Client: My target is a thermonuclease family protein from the Brucella/Ochrobactrum group, possibly just one domain of it. The site combines loops with parts of helices and strands, and my binder is a nanobody.

The target sequence: MARVIDGDTISIRQQRVRIAAIDACEKKQSGLLHGETWPCGLVARSYLRKMIDGKHVSCRIVDVDRYNRSVGQCFLENKDIGLAMVRAGQAEAMLRYLPRNHGIDIADYGYAENEARERLLGIWAADVESPPLYNHIGIVE

The starting nanobody: QLQLVESGGGLVQAGGSMRLSCAASRNIGDYVMGWHRQAPGKQRELVAKIAGSKTYYADSVKGRFTISRDNTKNTVYLQMNSLKVEDTAVYYCAAEDLYTIEEYWGQGTQVTVSS

Computed backbone of the complex, before any changes:
């Protein structure tokens, strides 16, 4: 049912949903691991695919972005997919731009990010430019 | 397949020191290397991790244990100082492939700290 587009975007019944509260490396984005190019965008996408591709995913839409894309909190069997991505170090928490009354229990996102950062999980083991600025803007000036 | 072989475990008195080694079957430069331990009746826990110049240590071992690596020998070390009885466990070397999201584990080496 669900199809993964990149590390924070999925398609359900041909409708694209951006996963709320997180920011993953963009599809073509890379960082450095021991001075070598590391494709953080493709890795994040692969991680999400292993978790949910072809499975039944439910999303609660909490916003619509300026490109008319649905933004939602998504679940696999009652497990928060976005939180799982943050806990694995495959996305940063992006709580700053949530709308009022979003209904997401955000307490765990900050904790999960700090744990992933301290334990050098995923992007935290590499040198990756922070995705929230570029991904949120969508345009490099 | 990456193969990992631990060595250097054994019996040591409390307050003593011991160095564990983990020999890898090929270049470890693309891997995040770490040490875990499992005490009797407890879950396996991460002890230390090294990724490039970055290191992590569990609170229980900070200041006493040091992880390091020698890329020319494809070997990762765990220097354990000021050992306590609570450090008694089987110690496992682990490697994380950040490209394929796969983990590789050694067979483990027993460390026993006597009072």
């Amino acid at each position: 049912m669900a199809r993964v587009i990149d590390g924070d975007t999925i398609s359900i019944r041909q409708q694209r949903v951006r996963i709320a509260a997180i920011d993953a490396c963009e599809k073509k984005q890379s960082g450095l691991l021991h001075g070598e190019t590391w494709p953080c965008g493709l890795v994040a996408r692969s991680y999400l695919r292993k978790m949910i591709d072809g499975k039944h995913v439910s999303c609660r839409i909490v916003d619509v972005d300026r490109y008319n894309r649905s933004v939602g909190q998504c679940f696999l069997e009652n497990k928060d997919i976005g939180l799982a991505m943050v806990r694995a170090g495959q996305a940063e928490a992006m709580l700053r731009y949530l709308p009022r009354n979003h209904g997401i229990d955000i307490a765990d996102y900050g904790y999960a990010e700090n744990e992933a950062r301290e334990r050098l999980l995923g992007i935290w083991a590499a040198d990756v430019e922070s995705p929230p600025l570029y991904n949120h803007i969508g345009i490099v000036e | 397949q990456l193969q990992l072989v631990e060595s250097g475990g054994g019996l040591v008195q409390a307050g003593g020191s011991m160095r564990l080694s983990c020999a890898a079957s090929r270049n470890i430069g693309d891997y995040v290397m770490g040490w875990h331990r499992q005490a009797p009746g407890k879950q396996r826990e991460l002890v230390a991790k090294i990724a490039g110049s970055k290191t992590y240590y569990a609170d229980s071992v900070k200041g006493r244990f040091t992880i390091s690596r020698d890329n020319t020998k494809n070997t990762v070390y765990l220097q354990m100082n000021s050992l306590k009885v609570e450090d008694t466990a089987v110690y496992y070397c682990a490697a994380e492939d950040l490209y394929t999201i796969e983990e590789y584990w050694g067979q483990g080496t027993q460390v026993t700290v006597s009072s």

Consultant: Every structure and binding effect here is a computed prediction, with no experiment behind it. Numbering runs sequentially along each chain, without an antibody scheme. Each nanobody mutant is compared with the working design, the best one so far.

Client: What about Gly29Asn in CDR1 with Thr55Trp in CDR2?

Consultant: Gly29 makes a backbone hydrogen bond to target His34, and Thr55 only grazes target Leu120. Predicted affinity is essentially unchanged, so neither mutation is kept. Asn29 retains the bond, and Trp55 still only grazes Leu120.

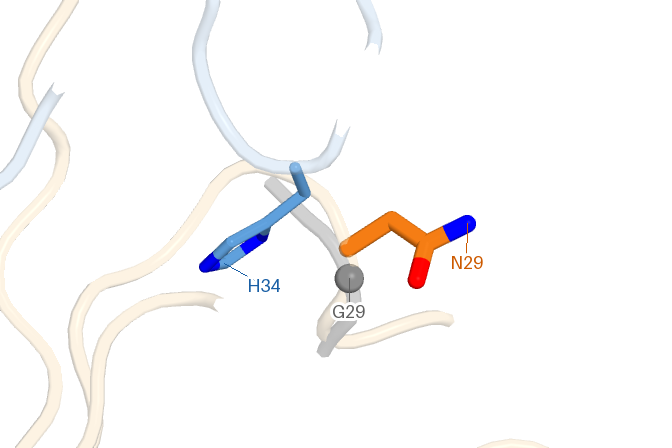
Gly29Asn beside target His34, with the old side chain in gray, the new one in orange and target residues in blue. These views use one predicted model apiece and draw its polar contacts as dashes; some don't hold up in repeat predictions, and the text doesn't count them.

Client: And Tyr56Asp, in CDR2?

Consultant: Tyr56 lies against target Glu118, Arg119 and Leu120, where a helix gives way to a loop. The mutant underperforms in silico and has no reliable pose. Aspartate probably cannot replace the ring's broad surface.

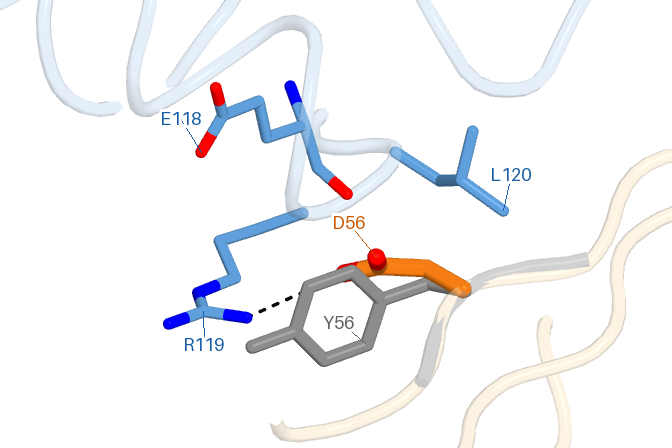
Tyr56Asp with target Glu118, Arg119 and Leu120.

Client: What does Leu98Phe do in CDR3?

Consultant: Leu98 rests on the target's strand residues Leu33 and Trp38, with a backbone hydrogen bond to Trp38. Predicted affinity falls. The pose is uncertain, but a larger, rigid ring may fit poorly here.

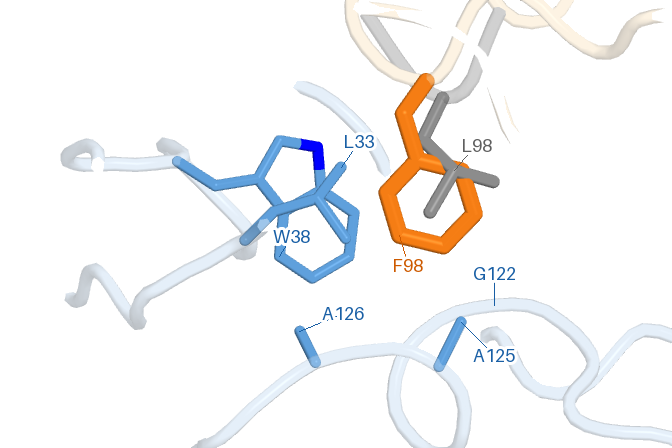
Leu98Phe among target Leu33, Trp38, Gly122 and Ala125.

Client: How about Tyr56Gln?

Consultant: This removes the ring from target Glu118, Arg119 and Leu120, and the mutant is predicted to bind more weakly. Its contacts cannot be trusted, but glutamine is neutral, so charge alone is unlikely to explain the aspartate result.

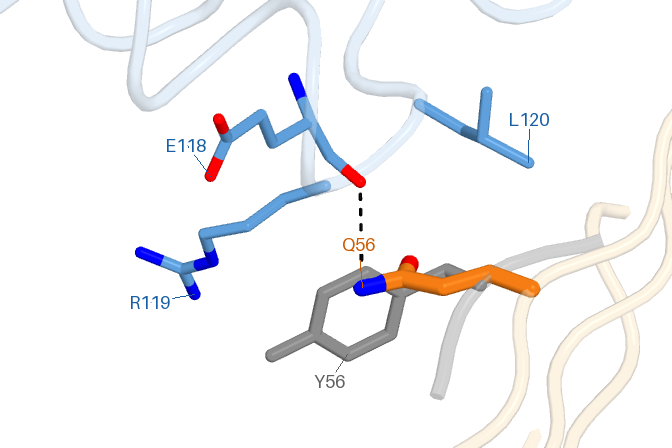
Tyr56Gln beside target Glu118, Arg119 and Leu120.

Client: And Ile101Val, in CDR3?

Consultant: Ile101 touches Val43 and Tyr47 on a target helix. Predicted affinity holds about level, and the working design keeps isoleucine. Valine reaches Tyr47 but loses Val43, suggesting that this particular contact contributes little.

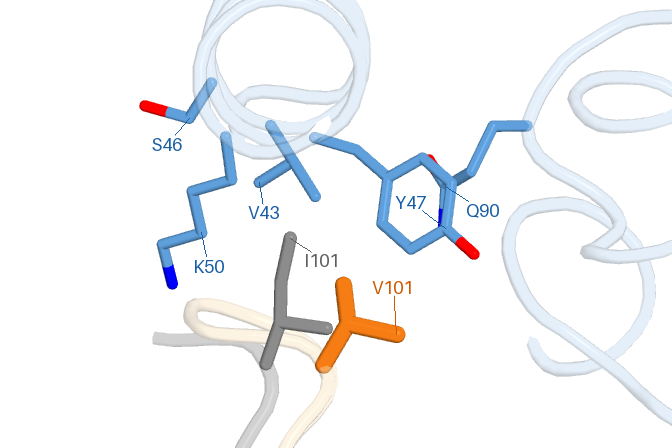
Ile101Val near target Val43, Tyr47 and Lys50.

Client: What happens with Asp30Gly and Tyr99Thr together?

Consultant: Asp30, in CDR1, brushes target Leu33 and His34. Tyr99, in CDR3, lies on target Trp38 and Pro39 and hydrogen-bonds to the Thr37 backbone. Predicted affinity rises sharply, and this becomes the working design.

Thr99 hydrogen-bonds to target Trp38 and sits against Val43, which may suit a small side chain carrying both a hydroxyl and a methyl. Gly30 makes only glancing contacts, though it removes a negative charge near target Glu36 and may let the loop adjust. Neither mutation can be credited alone.

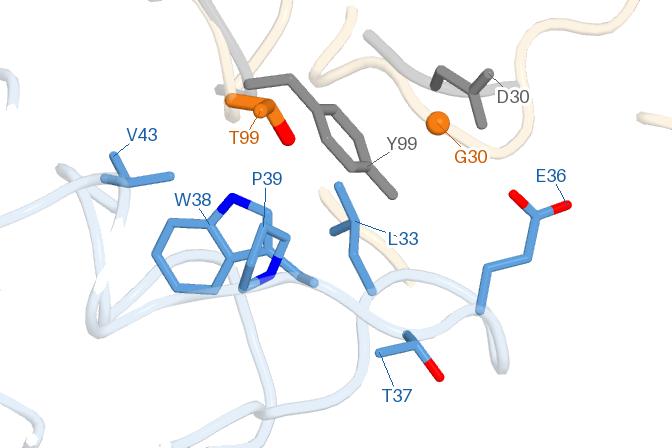
Tyr99Thr and Asp30Gly with target Leu33, Glu36, Trp38, Pro39 and Val43.

Client: On that background, how does Tyr56Asn fare?

Consultant: Here Tyr56 covers target Glu118, Arg119 and Leu120 and also hydrogen-bonds to Arg119. Predicted affinity is lower with asparagine. It bonds to the Glu118 backbone and still touches Leu120, but apparently that does not make up for the ring.

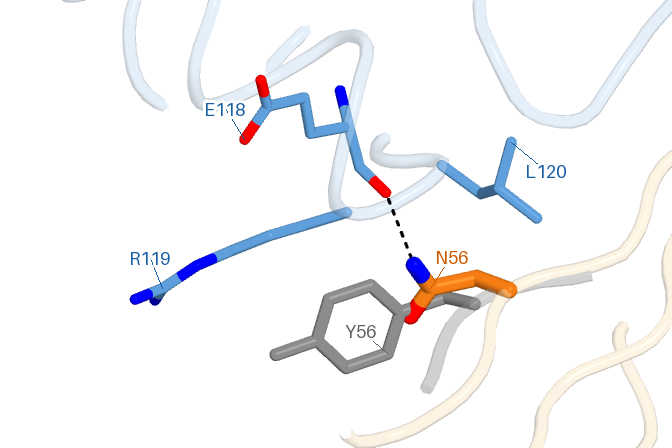
Tyr56Asn next to target Glu118, Arg119 and Leu120.

Client: What about Gly29Leu?

Consultant: Gly29 offers just its backbone bond to target His34. The mutant is predicted to bind much more tightly and becomes the working design. Leu29 keeps the bond and adds packing against target His34 and Glu36, probably burying surface that glycine leaves exposed.

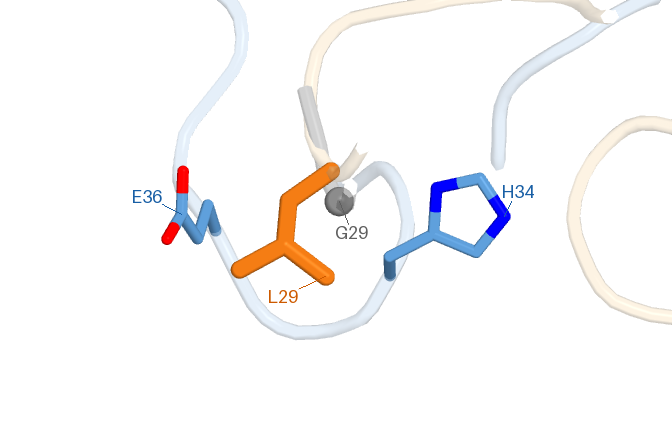
Gly29Leu with target His34 and Glu36.

Client: And Leu29His from there?

Consultant: Leu29 has that backbone bond and its packing against target His34 and Glu36. Histidine underperforms in silico, so leucine stays. His29 keeps those contacts and adds hydrogen bonds to Glu36 and the His34 backbone, while binder Lys54 gains a salt bridge to target Asp127. The contacts don't explain the loss, though stripping water from a polar ring may be costly.

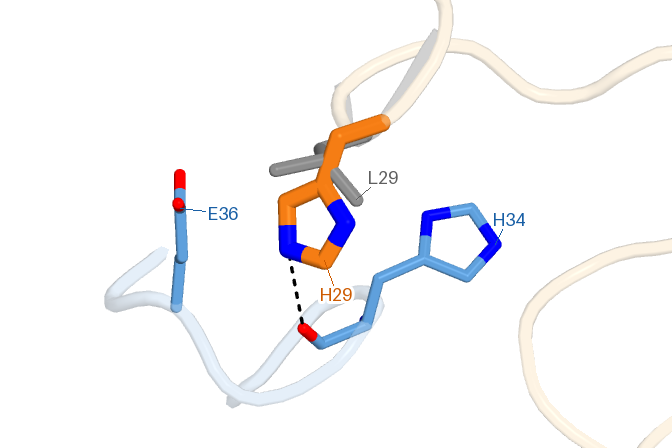
Leu29His beside target His34 and Glu36.

Client: What does Thr99Leu do?

Consultant: Thr99 hydrogen-bonds to target Trp38 and touches Val43. Predicted affinity falls steeply, leaving no dependable pose. Leucine is bulkier and lacks the hydroxyl, and either difference could matter.

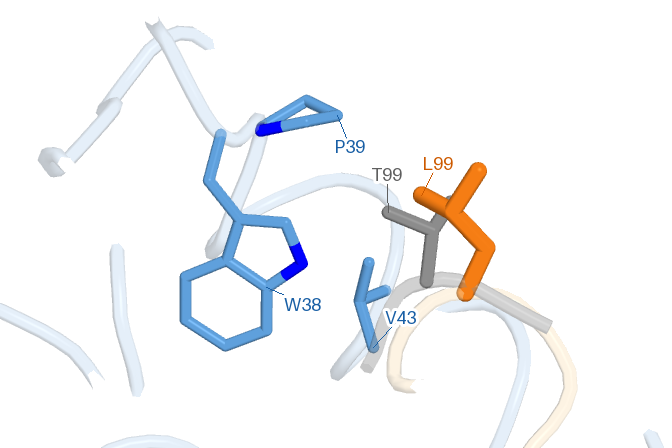
Thr99Leu near target Trp38, Pro39 and Val43.

Client: How about Leu98Gln?

Consultant: In the working design, Leu98 nestles among target Leu33, Trp38, Gly122 and Ala125. The mutant is predicted to bind far more weakly. Its placement is unresolved, but a polar amide is probably a poor match for those largely nonpolar surroundings.

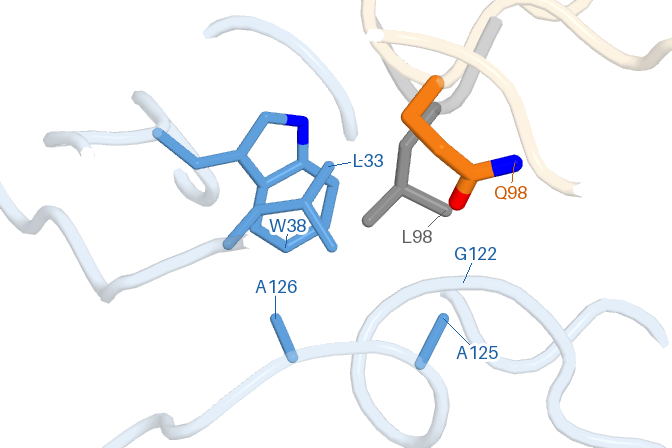
Leu98Gln among target Leu33, Trp38, Gly122 and Ala125.

Client: And Lys54Met combined with Leu98Trp?

Consultant: Lys54, in CDR2, lies along target Leu120 and hydrogen-bonds to the backbones of Trp124 and Ala126, while Leu98 occupies the nonpolar patch just described. The pair underperforms by a wide margin in silico, with no trustworthy pose. Methionine cannot donate lysine's side-chain bonds, and tryptophan may be too large, but their effects cannot be separated.

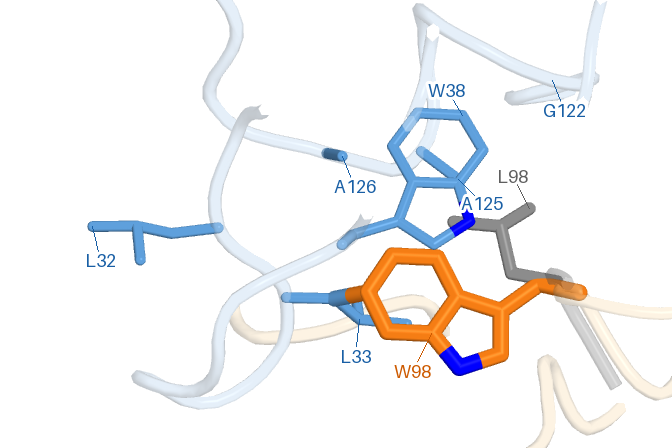
Leu98Trp with target Leu33, Trp38, Gly122 and Ala125.

Client: What happens with Ala51Val, in CDR2?

Consultant: Ala51 sits against target Ala125. Predicted affinity is much lower with valine. That contact survives, but binder Leu29 and Gly52 lose their backbone bonds to target His34, and Leu29 leaves Glu36. Binder Lys54 gains a salt bridge to target Asp127, and binder Ile101 reaches target Val43, without compensating. The branched side chain seems to push the nanobody out of position.

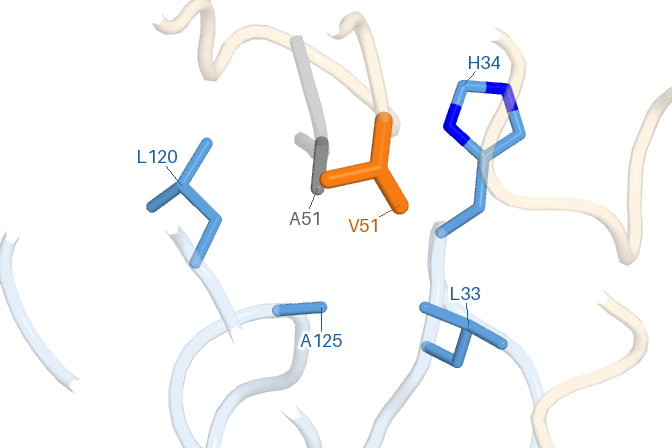
Ala51Val near target Leu33, His34, Leu120 and Ala125.

Client: What about Tyr56Arg with Thr99Tyr?

Consultant: Tyr56 covers target Glu118, Arg119 and Leu120, and Thr99 engages target Trp38 and Val43. Predicted affinity falls a long way, and no clear pose emerges. Losing the ring at 56 and restoring tyrosine at 99 could both contribute, given the earlier mutants.

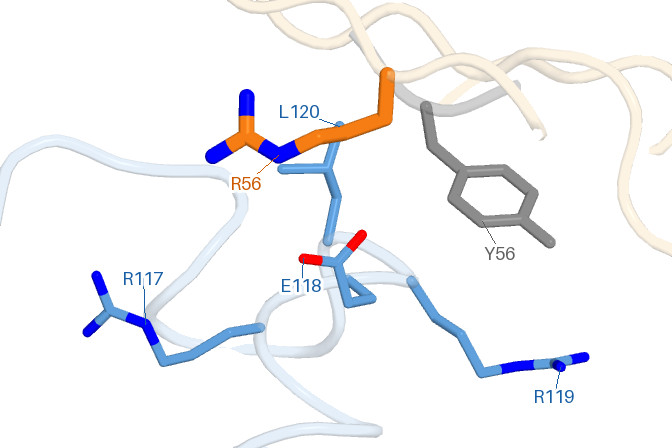
Tyr56Arg beside target Arg117, Glu118, Arg119 and Leu120.

Client: And Tyr56Phe?

Consultant: Tyrosine rests on the same target stretch, Glu118 to Leu120. The mutant performs about equally in silico, and Tyr56 stays. Phenylalanine only skims those residues, so contacts don't fully explain the tie, but it suggests the ring matters more than the hydroxyl.

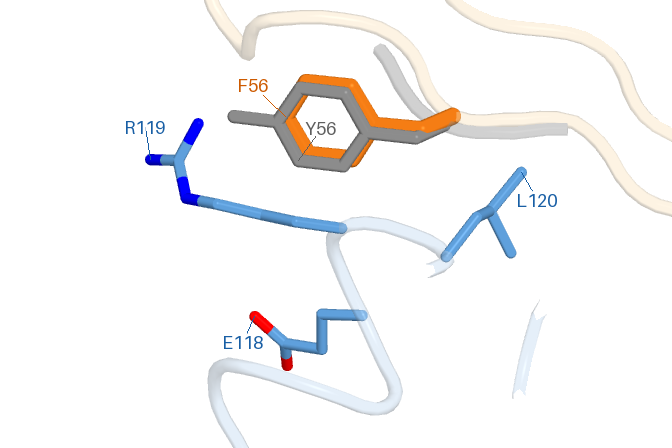
Tyr56Phe with target Glu118, Arg119 and Leu120.

Client: How does Gly52Asn fare, in CDR2?

Consultant: Gly52 makes a backbone hydrogen bond to target His34. The mutant outperforms the working design in silico and replaces it. Asn52 keeps that bond, touches target Leu33, and hydrogen-bonds to Asp127 and the backbones of Leu32 and His34. Its amide probably helps by bridging two stretches of the target, although binder Tyr56 loses its packing against target Glu118.

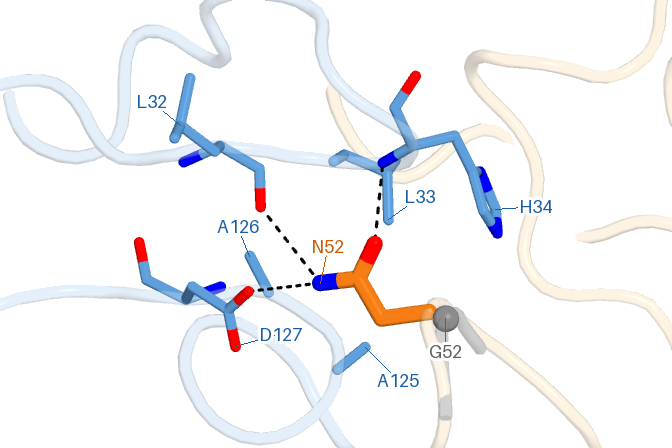
Gly52Asn among target Leu32, Leu33, His34 and Asp127.

Client: Which design ranks highest overall?

Consultant: The one carrying Gly29Leu, Asp30Gly, Gly52Asn and Tyr99Thr. Its predicted affinity is far higher than the starting nanobody's, and its interface is modelled with confidence.

Its sequence: QLQLVESGGGLVQAGGSMRLSCAASRNILGYVMGWHRQAPGKQRELVAKIANSKTYYADSVKGRFTISRDNTKNTVYLQMNSLKVEDTAVYYCAAEDLTTIEEYWGQGTQVTVSS

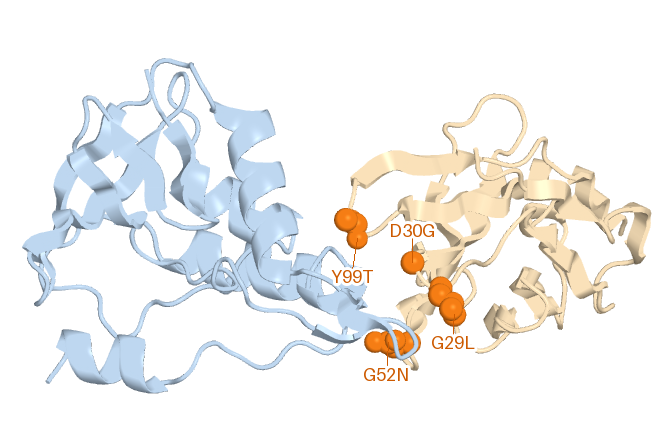
The whole final complex, with the target in pale blue, the binder in pale orange and side chains that differ from the start as orange spheres.

Client: So what does this target want from a binder?

Consultant: Around target His34, the predictions favor leucine at binder position 29 for packing, asparagine at 52 for hydrogen bonds, and a small alanine at 51. Around target Trp38, they favor leucine at 98 and threonine at 99, whose gain is seen only together with glycine at 30. Against target Arg119 and Leu120, they favor an aromatic ring at 56.

The modelled interface also uses hydrogen bonds from binder Lys49 and Lys54 to the target backbone, from framework Arg69 to target His34, and from the binder's Thr100 backbone to target Lys50, though no mutant isolates their value.

The predictions argue against valine at 51, polar nonaromatic residues at 56, aromatic or polar replacements at 98, bulky residues at 99, and histidine in place of Leu29. That last case shows that extra hydrogen bonds alone do not guarantee higher predicted affinity.